# Fitting a minibinder to a bacterial transposase domain

An arginine stood out on the target, a bacterial transposase IS200-like domain-containing protein. Projecting from a helix, it both hydrogen-bonded to the backbone of an 89-residue minibinder and paired with one of its aspartates.

Target sequence: MPSRKVPLVTGEYYHIYNRSQFSLPIFKKDADAKALFKTLIYYTLIKPPRRLSYEKRFNTKNTEVINYADRLVSILAYCIMPNHFHFLLRQEVDDGISTYMQRLTLSFVRYYNIKYNQKGHLFESGFKSVLVESENQLLHVSRYIHLNPSSTKIIEDPLKYKYSSLQYYVHGGEKFPLYFDNILSSKSREHYRNFVYDNLEYQQTLQFIKNQLIDHEI

Starting binder: NEEVVDDEYFESSWQVVDLIDDDDKEERELLRRFLLALDDGDGEEAQETFEELYEVMTERIDDDDDDEDLNDARADFLDAARELLEALQ

That arginine was R110. The binder's first helix ran past it and along target K34, K38 and Y42, while its second covered I114 and K115. All structures and binding outcomes here were computed, and none was measured. Each candidate was made from the best design so far, the incumbent, and compared with it.

## The R110 loop contact and the second helix

The first candidate combined D22→K and E68→L. Binder D22, in a loop, had formed the salt bridge with R110, while E68, in the fourth helix, had no lasting contact. The variant's predicted hold on the target was far weaker, and no reliable pose emerged. Lysine probably turned attraction to R110 into repulsion, though neither mutation was tested alone.

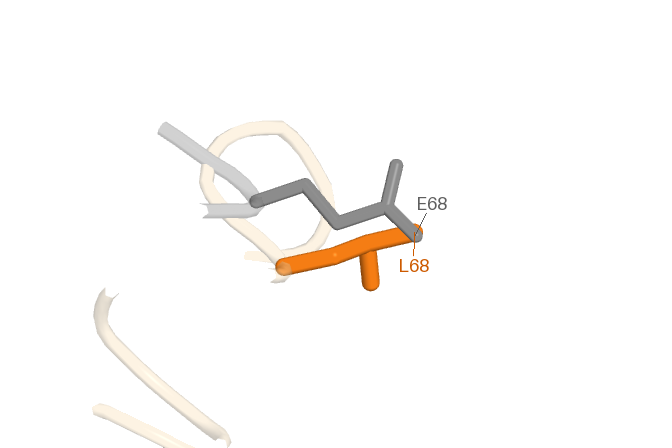
E68→L, with the old side chain gray and the new one orange; target residues, blue in other close-ups, lay too far away to draw. The close-ups each come from a single predicted structure, whose polar contacts are dashed; some don't hold up in repeat predictions, and the text doesn't count them.

Next came L19→Y and L35→E. Binder L19 had grazed R110 from the first helix, and L35 had rested against target Y111 and K115 from the second. Modelling suggested much poorer binding, with no convincing placement of the binder. Putting a carboxylate where leucine had covered a tyrosine was a plausible cause.

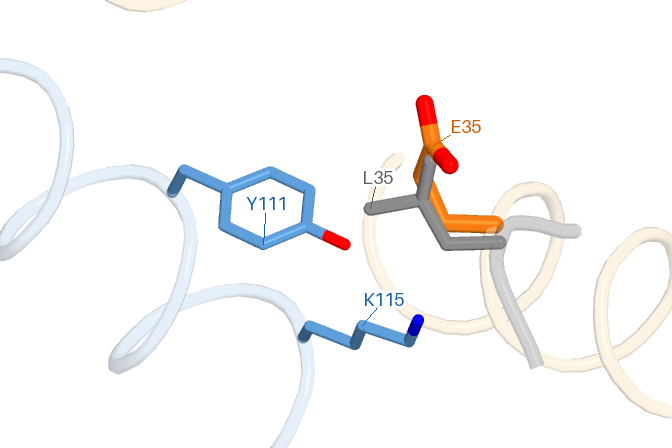
L35→E with target Y111 and K115.

V4→W altered a first-helix residue with no steady partner, while D39→F replaced a second-helix aspartate that bridged target K29 and K115, close to the like-charged D32. Following these mutations, the complex showed severely impaired predicted binding, and its arrangement was uncertain. Losing the salt bridges may have outweighed any relief from repulsion.

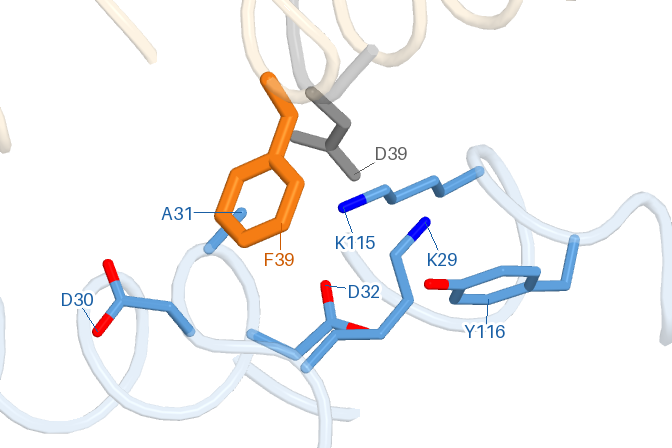
D39→F, overlaid on the earlier pose, with target residues including K29, D32 and K115.

## The first helix along K38 and Y42

D7→E and W14→H both fell in the first helix, where D7 had paired with target K38 and W14 had lain against T39, Y42 and Y43. With these in place, the binder was predicted to underperform the incumbent. E7 lost the salt bridge despite keeping its charge, and H14 retained only T39. The smaller, more polar ring apparently could not cover the tyrosines, but either loss could have mattered.

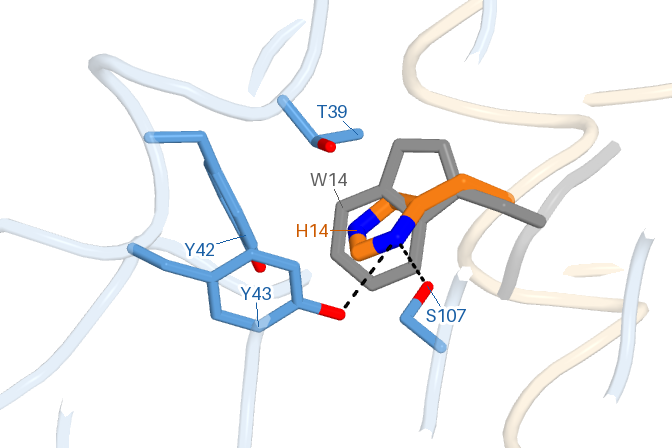
W14→H with target T39, Y42, Y43 and S107.

Another candidate paired F10→L with L31→E. Binder F10 had nestled against target K34, A35 and K38, and second-helix L31 against I114. Predicted affinity fell sharply, leaving no trustworthy pose. Removing an aromatic ring and charging a hydrophobic contact could each have contributed.

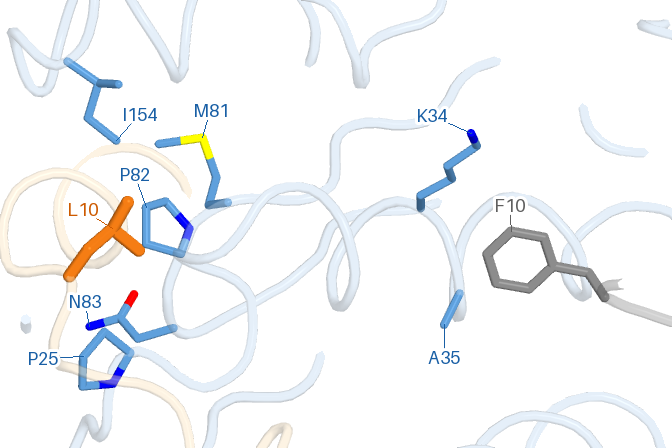
F10→L, overlaid on the earlier pose, with target residues including K34, A35 and M81.

W14→K returned to the tryptophan beside target T39, Y42 and Y43, accompanied by E68→N at a position without stable contacts. Against the incumbent, this variant was expected to bind far more weakly. It could not be placed with confidence. Together with the histidine result, this suggested that position 14 needed a hydrophobic surface.

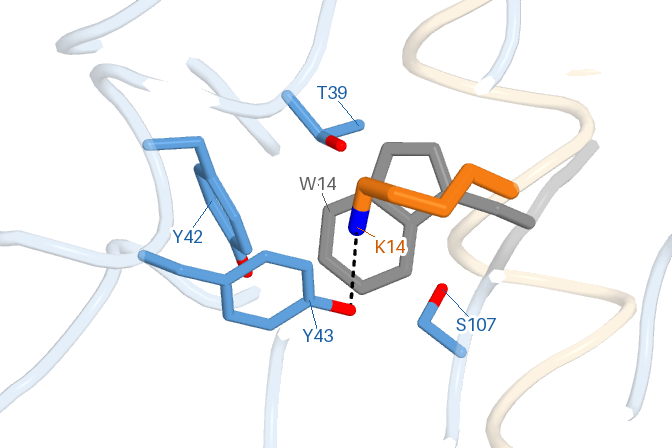
W14→K with target T39, Y42, Y43 and S107.

## The first and fourth helices around R51

E11→I replaced a first-helix glutamate that leaned on target R51, and D72→Q a fourth-helix residue with no regular partner. The variant's modelled hold was about the same, so the starting design remained the incumbent. I11 met target Y42 and L52, Q72 reached R50, and binder E8 hydrogen-bonded to the L52 backbone. These gains may simply have offset what was given up.

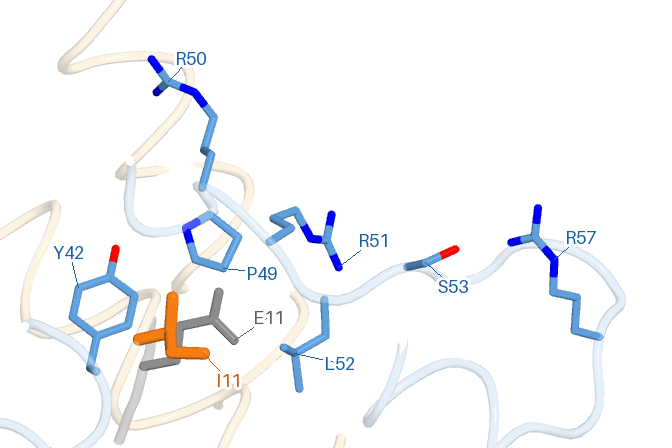
E11→I with target residues including Y42, R51 and L52.

F10→W enlarged the ring lying against target K34, A35 and K38, while D76→W replaced a fourth-helix aspartate that only brushed R51. The calculation suggested better binding, and this candidate became the incumbent. W10 kept the old contacts and added A31 and Y111, W76 settled against R51, and binder E11 gained a hydrogen bond to target S53. Broad indole rings pack well against lysine and arginine side chains, so either tryptophan could have helped.

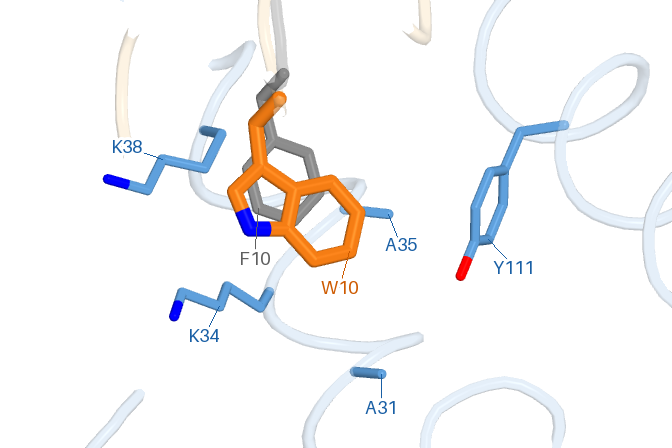
F10→W with target A31, K34, A35, K38 and Y111.

On that background came E11→M and W14→F. In the incumbent, E11 hydrogen-bonded to target L52 and S53, and W14 touched K38 and T39. Following the mutations, the complex showed greatly improved predicted binding, and both were carried forward. M11 lay against Y42, while F14 contacted A35, K38, T39, Y42 and S107. Binder D18 also gained a hydrogen bond to S107, and W76 reached R50.

Unlike histidine or lysine, phenylalanine offered a nonpolar ring, and its compactness may have let the helix seat better. Isoleucine at position 11 had also reached Y42 without a net gain, but methionine's share of the credit remained unknown.

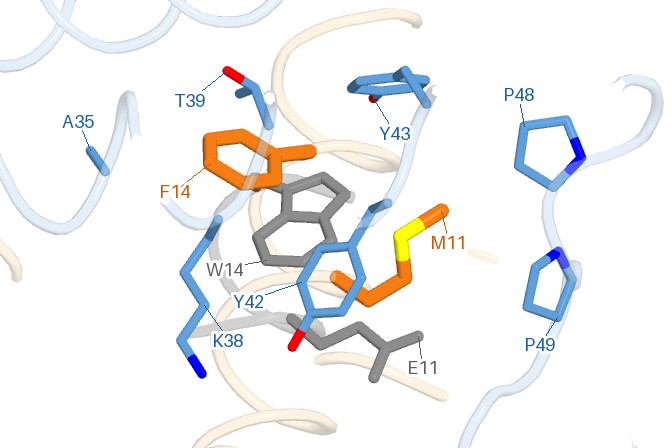
W14→F and E11→M with target residues including A35, K38, T39 and Y42.

## The surface around I114

E8→I changed a first-helix residue that lacked a steady contact, and R32→A shortened a second-helix arginine lying along target I114, K115 and N117. With both in place, the binder outperformed the incumbent in the prediction and replaced it. I8 still had no partner, and A32 kept only K115. However, binder L31 regained I114, D39 regained its salt bridge with K29, and R28 no longer sat near target R110. Trimming a bulky cation may have eased the second helix toward this positive surface, although E8→I could also have contributed.

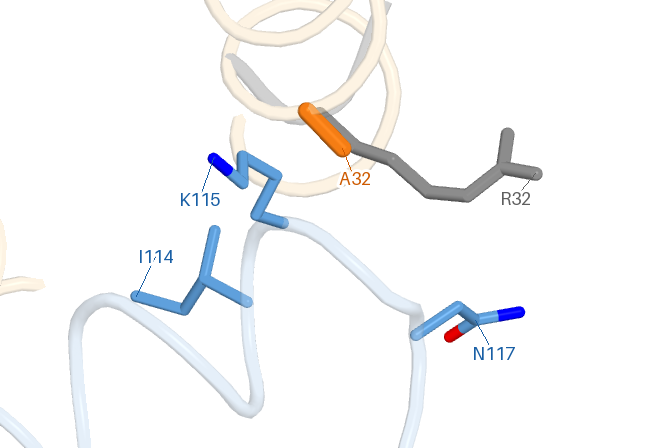
R32→A with target I114, K115 and N117.

Y9→F and V17→L followed in the first helix. Y9 had no persistent contact, whereas V17 fitted against target R110, Y111 and I114 and hydrogen-bonded to R110 through its backbone. The pair weakened computed affinity. L17 kept the hydrogen bond but lost its packing against R110. Elsewhere, binder W10, L31 and W76 lost target K34, I114 and R50, respectively. The longer leucine may have nudged the binder outward.

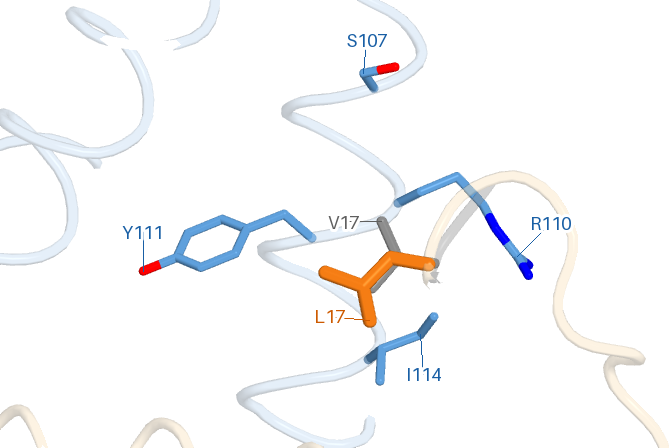
V17→L with target S107, R110, Y111 and I114.

## The flanking lysines and arginines

D6→E lengthened the first-helix aspartate bridging target K34 and K38, and L36→V shortened a second-helix leucine touching K115. Variant and incumbent were predicted to bind about equally, so neither mutation was kept. E6 bridged only K34, V36 still touched K115, and binder D39 stopped packing against K29. These contacts seemed to allow some slack.

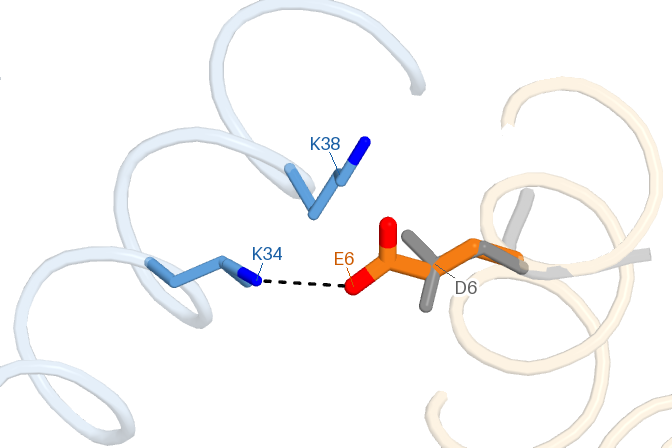
D6→E with target K34 and K38.

D6→E, at the same bridge to K34 and K38, was then paired with Q15→S, at a first-helix glutamine that skimmed target R50. This variant's expected hold was far weaker, with no dependable pose. Because D6→E had been tolerated earlier, suspicion fell on Q15→S or the combination, though the faint R50 contact did not explain the drop.

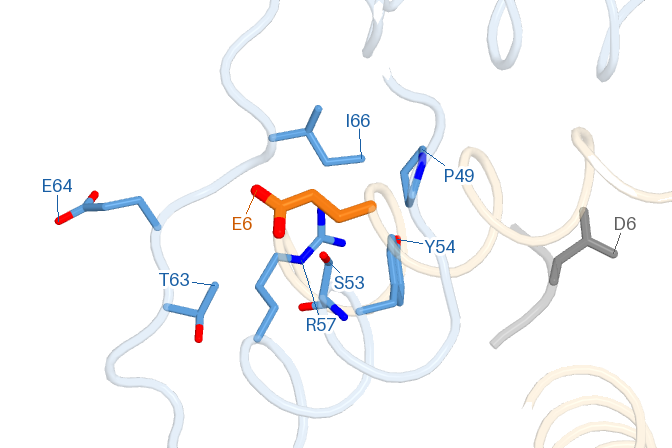
D6→E, overlaid on the earlier pose, with target residues including P49, S53, Y54 and R57.

V17→L reappeared with I20→N. Both V17 and the loop residue I20 had offered backbone hydrogen bonds to target R110, and V17 also lay against Y111 and I114. Modelling suggested much poorer binding. The binder adopted a different pose, in which L17 scarcely reached R110 and N20 had no steady partner. Asparagine may have unsettled the loop, compounding an awkward fit for leucine.

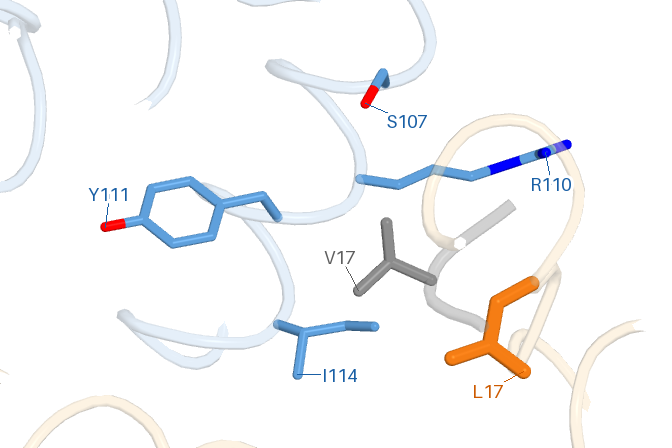
V17→L with target S107, R110, Y111 and I114.

Q15→S was also combined with D69→E. In the incumbent, Q15 just reached target R50, and fourth-helix D69 had no lasting contact. Following these mutations, predicted binding was severely impaired. The pose changed, leaving S15 without a partner and E69 grazing R50. Both candidates carrying Q15→S had now fared badly, perhaps because serine supports helices less well than glutamine, but the contacts gave no clear answer.

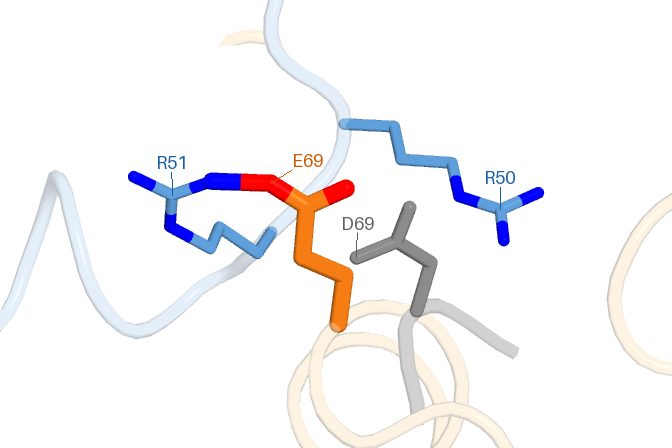
D69→E with target R50 and R51, the old binder overlaid on the new pose.

## What the site favored

The best design carried E8→I, F10→W, E11→M, W14→F, R32→A and D76→W. It was predicted to bind far better than the start, with a confidently modelled interface.

Final binder: NEEVVDDIYWMSSFQVVDLIDDDDKEERELLARFLLALDDGDGEEAQETFEELYEVMTERIDDDDDDEDLNDARAWFLDAARELLEALQ

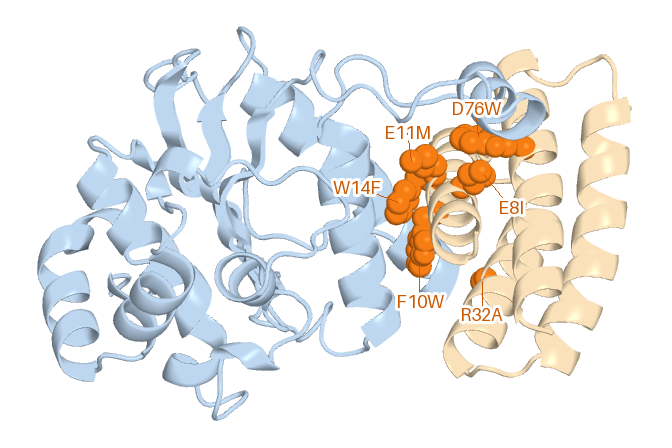
The whole final complex, with the target pale blue, the binder pale orange and side chains differing from the start as orange spheres.

Because mutations came in pairs, preferences at single positions remained inferences. The predictions favored a hydrophobic face on the binder's first helix: a large aromatic at 10 against target A35 and Y111, methionine at 11 and phenylalanine at 14 against Y42, and compact valine at 17 beside R110. They also favored leucines at 31 and 35 and a small residue at 32 over target Y111, I114 and K115, plus tryptophan at 76 against R51.

Around that core, the favored designs matched the target's positive charges with acids: binder D6 and D7 at K38, D22 at R110, and D39 at K29 and K115. The predictions argued against charging positions 14, 31 or 35, removing the acids at 22 or 39, enlarging V17, making I20 polar, or shortening Q15 to serine.